User: A tyrosine sits in a loop of the target, beside a helical surface that a nanobody is designed to cover. The target is a DUF7673 domain-containing protein from Pseudomonas, possibly just one domain of it.

Target sequence: MKATLDPDTQHALELLLTTAQYDTEQGRVAASFLLSWWNDIDPPRFALTDVWVLNQELAQACAQLFSWLAVHHVPPDLLGFRVPFEALASAWRDRV

Starting nanobody: EVQLVESGGGLVQAGGSLRLSCVASGIIAPDALMAWYRQPPGNERDWVATIFGEMKAYADSVKGRFTVSRDNAKNTLYLQMNSLEPEDTATYYCWDFERQIWGQGTLVTVSS

Predicted starting complex, target first:
């Protein structure tokens, strides 16, 4: 049985995923944050001050997801997000 | 409501080429992330290629032989497959990141 997310955390994850699909500075930072959670490949470098690049809504999404991760030690695969995370890794592998 | 329809599959001799198309029935954001996957008979779906913006990425098994591209005016994603090998036999699916949807697939059979 896969773990489920509360609505606020689900929204934060979806916002970051939606942003990460685009080749923009916001997208790069969102992807870097998400892929740091996924240890299946060499992790991208995400520095805490990278959140300063994000607009307020995206920065708050990172904070929401990080708070969830601090309590729930669950990888994206067990939440059903393997395919989108694979796609992000393929797109961003050498750039984050 | 958006649907993806793959076409262009078929039977081809090893060493041959095919071009697959994936037509979206609705608006797909230009530059958005899209990908090709394939499912060999009796196996799980494997990643093949990804395109987003001007960036393209490929699985090691297809590098140099396959090329992904898109025509935003036609809402169409393409996969040009050259130097086909029997190991490329699979049902090929396109995938839209935004909506997390798959097409229904197009079968490619590569004979020796």
């Amino acid at each position: 049985m896969k773990a489920t997310l509360d609505p606020d955390t689900q929204h934060a994850l979806e916002l970051l995923l939606t942003t990460a699909q685009y080749d923009t500075e916001q997208g790069r930072v969102a992807a870097s944050f998400l892929l740091s959670w996924w240890n299946d490949i060499d992790p991208p470098r995400f520095a805490l001050t990278d959140v300063w690049v994000l607009n307020q809504e995206l920065a708050q999404a990172c904070a929401q997801l990080f708070s969830w991760l601090a309590v729930h030690h669950v990888p994206p695969d067990l939440l059903g997000f393997r395919v989108p995370f694979e796609a992000l890794a393929s797109a961003w592998r050498d750039r984050v | 409501e958006v649907q993806l329809v793959e076409s262009g599959g078929g039977l081809v001799q090893a060493g041959g080429s095919l071009r697959l198309s994936c037509v979206a029935s609705g608006i797909i954001a230009p530059d958005a992330l899209m990908a090709w996957y394939r499912q060999p008979p009796g196996n799980e779906r494997d990643w093949v290629a990804t395109i987003f913006g001007e960036m393209k990425a490929y699985a090691d098994s297809v590098k140099g032989r396959f090329t992904v591209s898109r025509d935003n005016a036609k809402n169409t994603l393409y996969l040009q497959m050259n130097s086909l090998e029997p190991e490329d036999t699979a049902t090929y699916y396109c995938w839209d990141f935004e909506r997390q949807i798959w097409g229904q697939g197009t079968l490619v059979t590569v004979s020796s």

How should I read the mutations?

Expert: All structures and binding effects here are computed, and none is measured. Mutated residues belong to the nanobody, numbered sequentially along its chain, and the partners they touch belong to the target. Each round starts from the best design so far and is compared with it.

User: What happens with L33G and F97L?

Expert: Leu33 in CDR1 rests against Gln21 and Ala87, while Phe97 in CDR3 covers Leu17, Gln21, Pro84, Ala87 and Leu88. Predicted affinity is far lower, with no reliable binding pose, so the starting design stays. Shrinking both side chains probably leaves a hydrophobic patch underfilled.

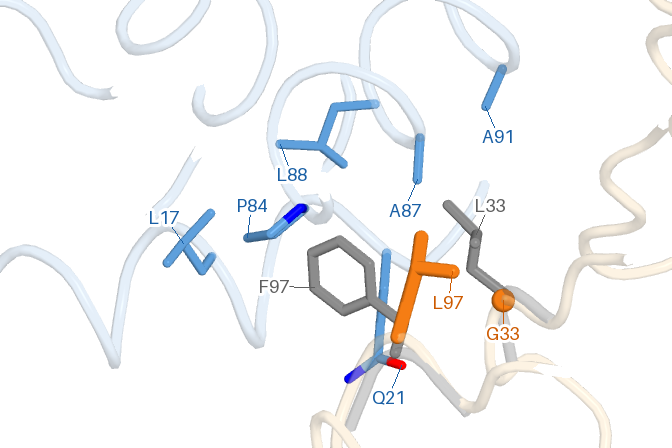
F97L and L33G are overlaid on the earlier pose near Gln21 and Ala87, with old side chains gray, new ones orange and target residues blue. Here and below, any dashes link polar atoms that lie close in one sampled model; a bond that most other predictions lack is treated as absent in the text.

User: And D31G with A57N?

Expert: Asp31 in CDR1 only grazes Gln21 and Tyr22, and Ala57 in CDR2 lies against Ser90. This pair is predicted to bind better and is carried forward. Gly31 remains peripheral, while Asn57 hydrogen-bonds to the backbone of Ser90 and Ala91. The nanobody's Tyr58 gains a backbone hydrogen bond to Arg93, though its Ala29 leaves Tyr22. The added bonds may explain the gain, but neither mutation is tested alone.

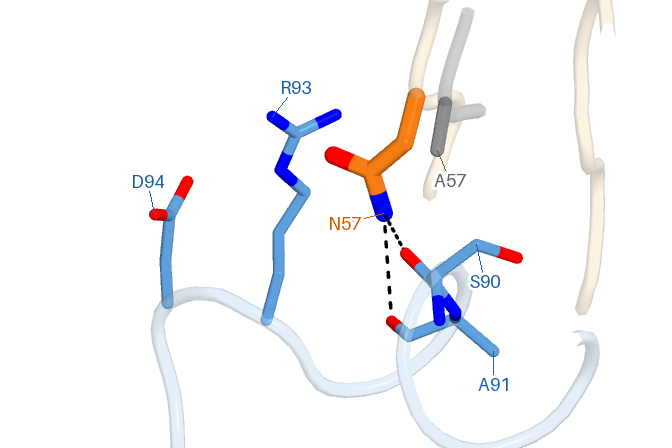
A57N is shown with the target's Ser90, Ala91 and Arg93.

User: What about G31F, F97M and E98Y?

Expert: Gly31 skims Gln21 and Tyr22, Phe97 covers the patch around Pro84, and Glu98 in CDR3 hydrogen-bonds to Gln21. The variant comes out far behind in the prediction and is dropped. Its placement is uncertain; two new rings might crowd the interface while sacrificing the glutamate's bond.

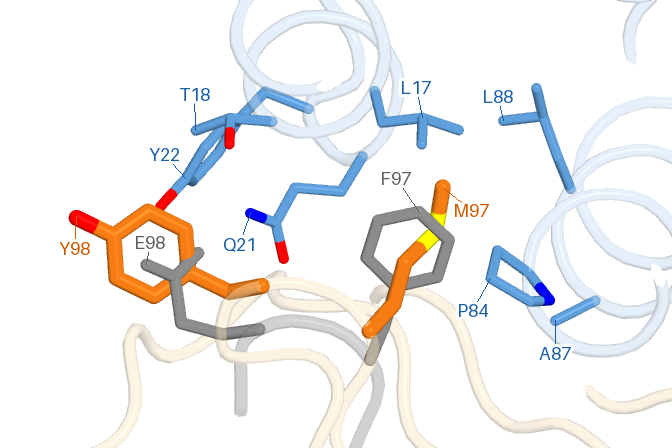
F97M and E98Y appear beside the target's Gln21, Tyr22 and Pro84.

User: How do P30L and F97L fare?

Expert: Pro30 in CDR1 brushes Tyr22, and Phe97 spans the same hydrophobic patch. The predicted effect is strongly negative, so neither is kept. No dependable pose emerges. Losing proline could loosen CDR1, but its share cannot be separated from that of F97L.

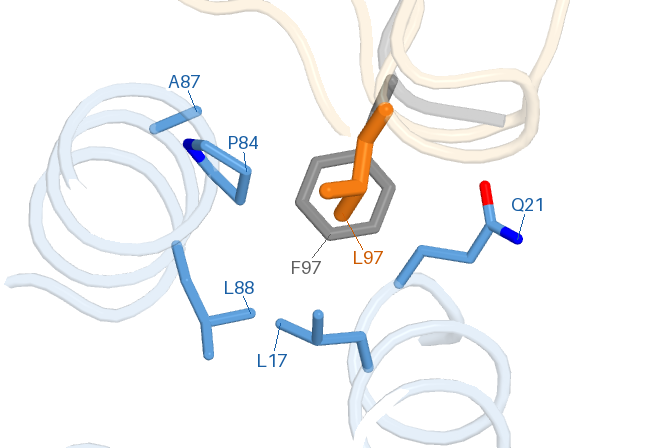
F97L is shown among the target's Leu17, Gln21, Pro84 and Leu88.

User: Suppose the mutations are G31S, N57Q and F97Y.

Expert: Gly31 is at the rim, Asn57 bonds to the backbone of Ser90 and Ala91, and Phe97 meets mostly nonpolar partners. This design is predicted to bind much worse, lacks a trustworthy pose and is discarded. Glutamine may overshoot the backbone groups, or tyrosine's hydroxyl may be buried without a partner.

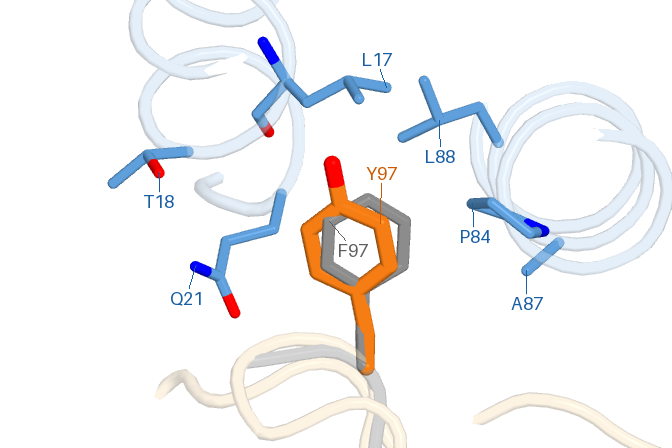
F97Y is laid onto the earlier pose near the target's Leu17, Gln21 and Pro84.

User: What do G31S and E98N do?

Expert: Gly31 has only glancing contact with Gln21 and Tyr22, whereas Glu98 hydrogen-bonds to Gln21. Predicted affinity is much lower, and the pair is rejected. The model cannot place it confidently. Asparagine is shorter and uncharged and may miss Gln21, though serine could also alter CDR1.

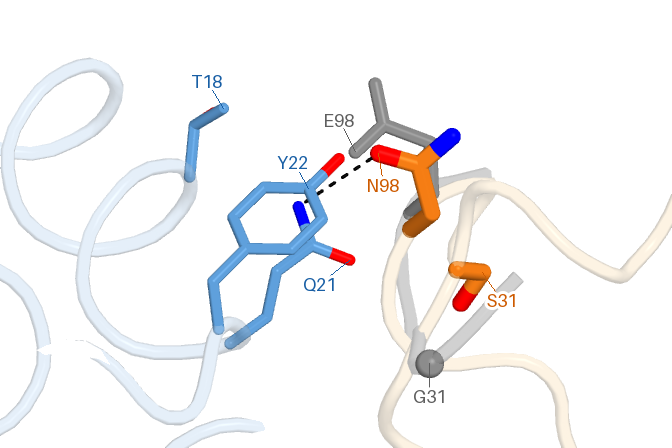
E98N and G31S are drawn with the target's Thr18, Gln21 and Tyr22.

User: How about A32P, M55N and F97L?

Expert: Ala32 in CDR1 lightly brushes Gln21 and Tyr22, Met55 in CDR2 leans on Arg95, and Phe97 reaches from Leu17 to Leu88. The trio comes out ahead in the prediction and becomes the best design so far.

Pro32 sits firmly against Gln21 and Tyr22, while Asn55 just grazes Asp23 and Arg95. Leu97 keeps Leu17, Gln21 and Pro84 but gives up Ala87 and Leu88. On the nanobody, Leu33 picks up Leu88, framework Tyr37 contacts Val83 and hydrogen-bonds to Glu86, and Asn57 loses its Ala91 bond. Proline may steady CDR1. Leucine is evidently tolerated at 97 here, so its earlier setbacks probably depend on the accompanying mutations.

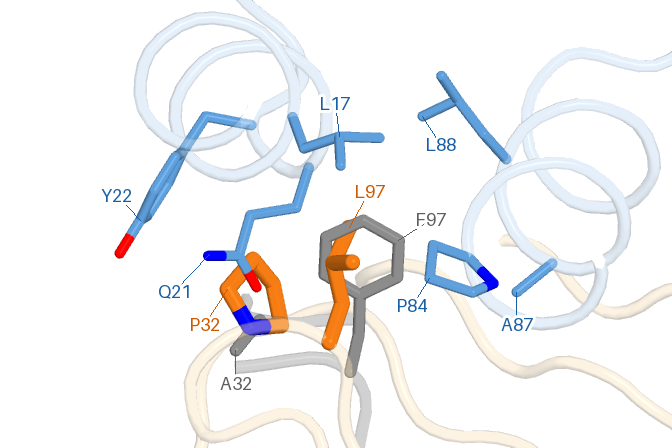
F97L and A32P are shown against the target's Leu17, Gln21, Tyr22 and Pro84.

User: What follows from P32F, F52E and L97I?

Expert: Pro32 touches Gln21 and Tyr22; Phe52 in CDR2 touches both, plus Asp23, Ala91 and Trp92; Leu97 meets Leu17, Gln21 and Pro84. The predicted effect is sharply negative, and the set is dropped. With no credible pose, one can only suspect repulsion between Glu52 and the target's Asp23, or poorly fitting shapes at 32 and 97.

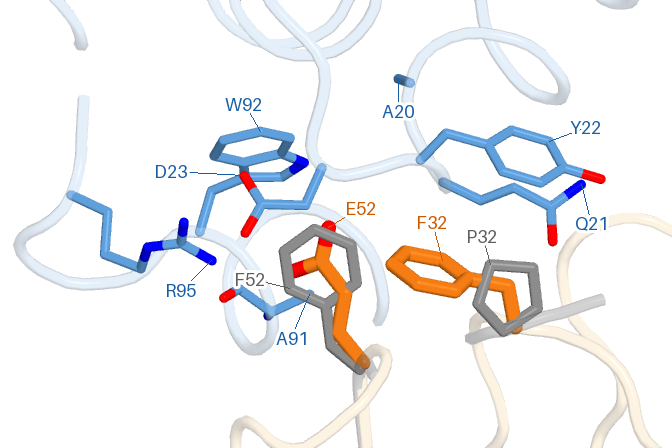
F52E and P32F are overlaid on the earlier pose near the target's Tyr22, Asp23 and Trp92.

User: And L33E, Y58V and E98K?

Expert: Leu33 nestles among Gln21, Ala87, Leu88 and Ala91, Tyr58 in CDR2 bonds to Arg93 through its backbone, and Glu98 bonds to Gln21. The variant is predicted to bind far worse and is not retained. Its orientation is unresolved. Burying a charge at 33 is likely costly, and lysine cannot accept a hydrogen bond as glutamate does.

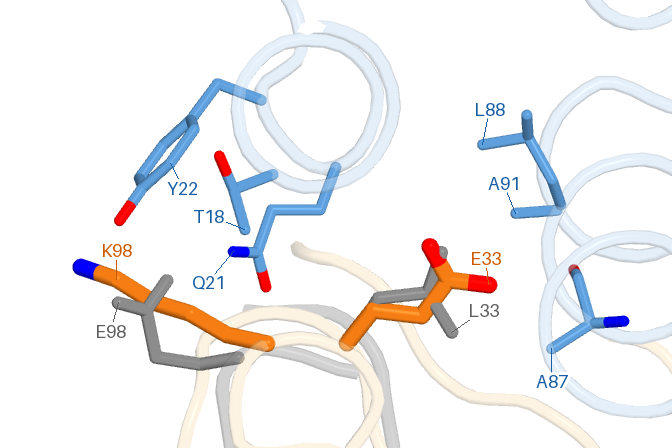
L33E and E98K are laid onto the earlier pose around the target's Gln21, Ala87 and Leu88.

User: Where do A29S, P32A and N57G lead?

Expert: Ala29 in CDR1 has no steady partner, Pro32 contacts Gln21 and Tyr22, and Asn57 bonds to the Ser90 backbone and touches Arg93. They come out well behind in the prediction and are set aside.

Ser29 reaches Tyr22, but Ala32 holds only Tyr22 and Gly57 has no lasting contact. The nanobody's Leu33 trades Leu88 and Ala91 for a backbone bond to Gln21, its Phe52 swaps Gln21 for Arg95, and its Asn55 bonds to Asp23. The new contacts apparently fail to offset the lost packing and Ser90 bond.

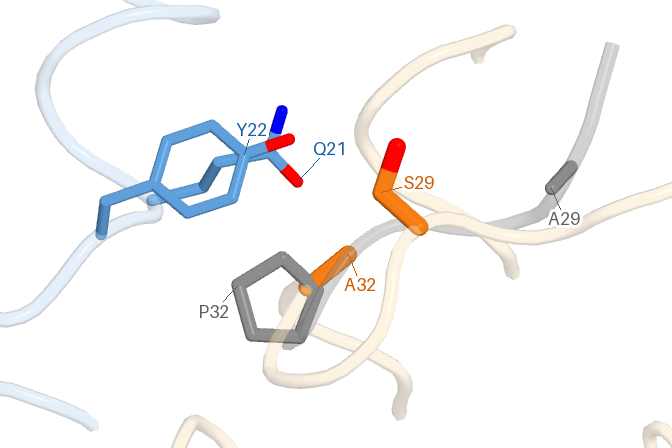
P32A and A29S appear beside the target's Gln21 and Tyr22.

User: What about F52Y, N57Q and Q100R?

Expert: Phe52 lies between the Tyr22 loop and Trp92, Asn57 bonds to the Ser90 backbone, and Gln100 in CDR3 hydrogen-bonds to Glu14. Predicted affinity is far lower, so nothing carries over. Arginine might seem suited to Glu14, but no convincing pose results. All three side chains grow, so crowding is possible.

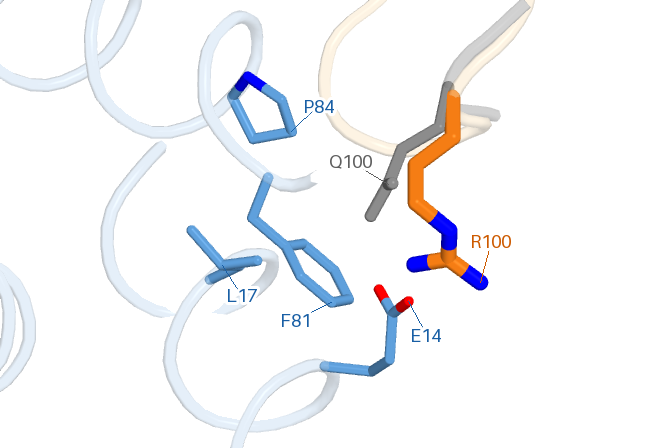
Q100R is overlaid on the earlier pose near the target's Glu14, Leu17 and Phe81.

User: How does the design respond to F52S, K56T and R99H?

Expert: Phe52 contacts Gln21, Tyr22, Asp23, Ala91 and Trp92, while Lys56 in CDR2 and Arg99 in CDR3 have no steady partners. The predicted effect is positive, and all three are kept. Ser52 replaces the ring's packing with a hydrogen bond to the Gln21 backbone. The nanobody's Trp47 gains Glu86 and its Asn55 settles against Arg95. A small side chain may let CDR2 sit closer. Thr56 and His99 stay clear of the target, so contacts do not explain any contribution of theirs.

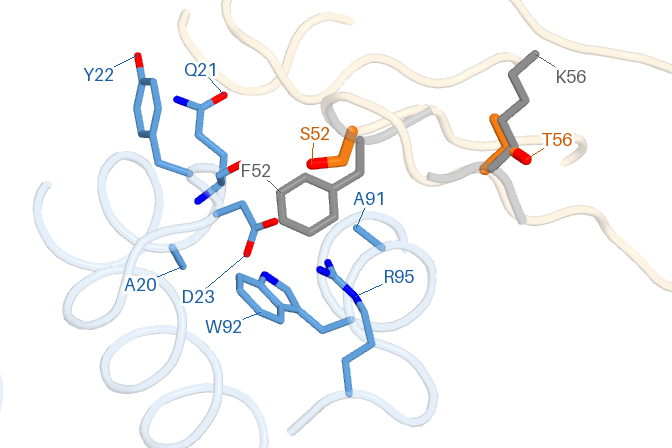
F52S and K56T are shown with the target's Gln21, Tyr22, Asp23 and Trp92.

User: And P32A, N55L and E98R?

Expert: Pro32 rests on Gln21 and Tyr22, Asn55 on Arg95, and Glu98 bonds to Gln21. This combination is predicted to bind much worse and is abandoned. No pose is reliable, but losing two contacts with Gln21 at once is a plausible cause.

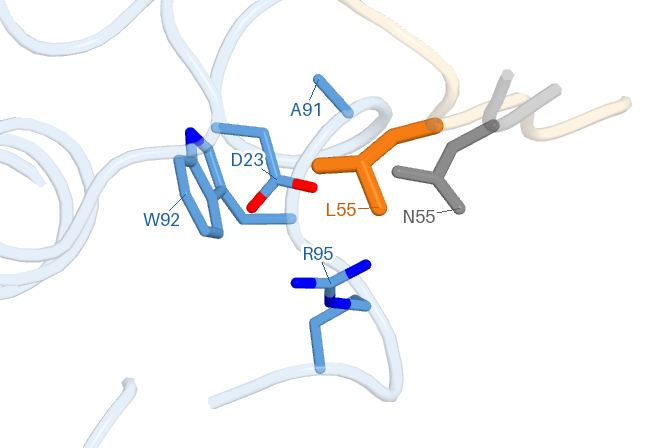
N55L is drawn near the target's Asp23, Trp92 and Arg95.

User: What happens with T50L, N55L and N57W?

Expert: Thr50 in CDR2 hydrogen-bonds to Ser90 and touches Ala91, Asn55 meets Arg95, and Asn57 bonds to the Ser90 backbone. The predicted effect is heavily negative, leaving the best design so far unchanged. The arrangement is uncertain; bulky hydrophobic groups probably break both bonds to Ser90.

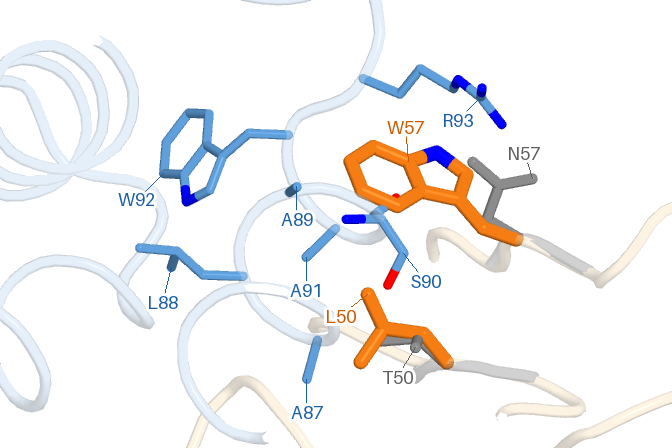
N57W and T50L are laid onto the earlier pose around the target's Ser90 and Ala91.

User: How about L33F, S52P and L97K?

Expert: Leu33 contacts Gln21, Ala87, Leu88 and Ala91, Ser52 bonds to the Gln21 backbone, and Leu97 touches Gln21 and Pro84. The variant falls far behind in the prediction and is dropped, with no secure pose. Phenylalanine may be too large, proline cannot donate a hydrogen bond, and lysine brings charge to a nonpolar patch.

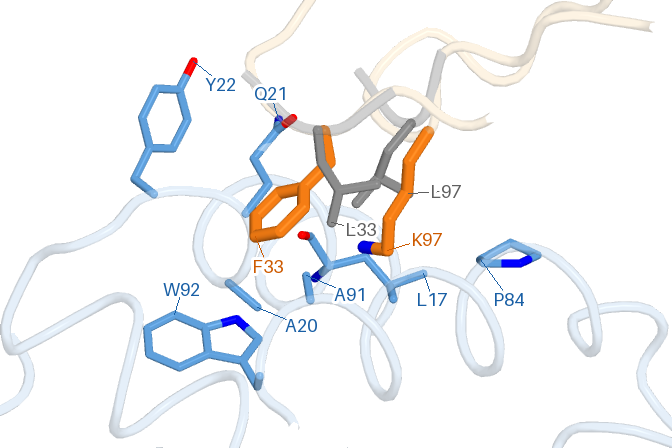
L97K and L33F are overlaid on the earlier pose near the target's Gln21, Pro84 and Ala91.

User: And N57D, L97T and E98S?

Expert: Asn57 bonds to the Ser90 backbone, Leu97 lies on Gln21 and Pro84, and Glu98 bonds to Gln21. Predicted affinity is much lower, and none is kept. The pose is again doubtful. Aspartate cannot donate to a backbone carbonyl, and threonine and serine may be too short.

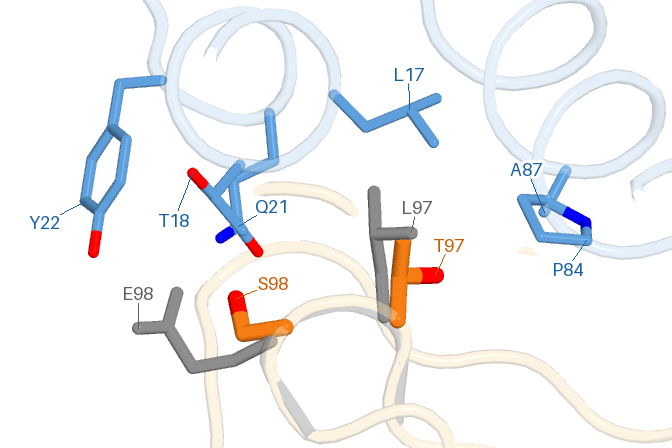
L97T and E98S are laid onto the earlier pose beside the target's Gln21 and Pro84.

User: Which design is best overall?

Expert: The one carrying D31G, A32P, F52S, M55N, K56T, A57N, F97L and R99H. It is predicted to bind far better than the start, with a moderately confident interface.

Final nanobody: EVQLVESGGGLVQAGGSLRLSCVASGIIAPGPLMAWYRQPPGNERDWVATISGENTNYADSVKGRFTVSRDNAKNTLYLQMNSLEPEDTATYYCWDLEHQIWGQGTLVTVSS

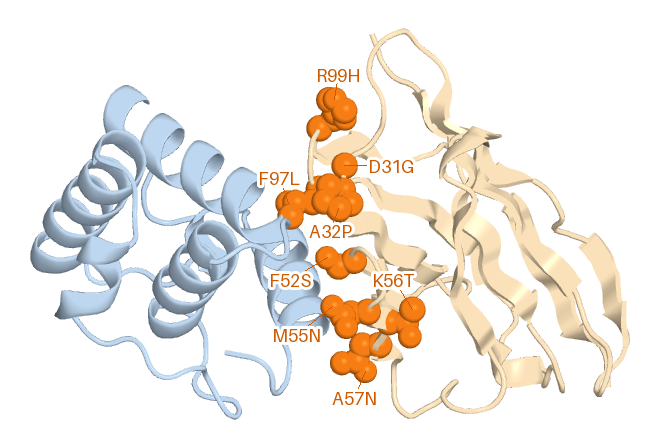
The whole final complex shows the target in pale blue, the nanobody in pale orange and the changed side chains as orange spheres.

User: So what does this target want from a binder?

Expert: The predictions favor surrounding the target's Gln21, with nanobody Pro32, Leu33 and Leu97 for packing and Ser52 and Glu98 for hydrogen bonds. They favor small polar side chains, Thr50 and Asn57, at the target's Ser90. The nanobody's Tyr37, Trp47, Trp95 and Trp102, never mutated, supply aromatic cover from Val83 to Ser90, while its Gln100 bonds to Glu14 and its Asn55 meets Arg95.

They disfavor charge at nanobody positions 33 and 97, bulk at 50 and 57, and replacing Pro32 or Glu98. Since mutations always come in groups, each single-position preference remains an inference.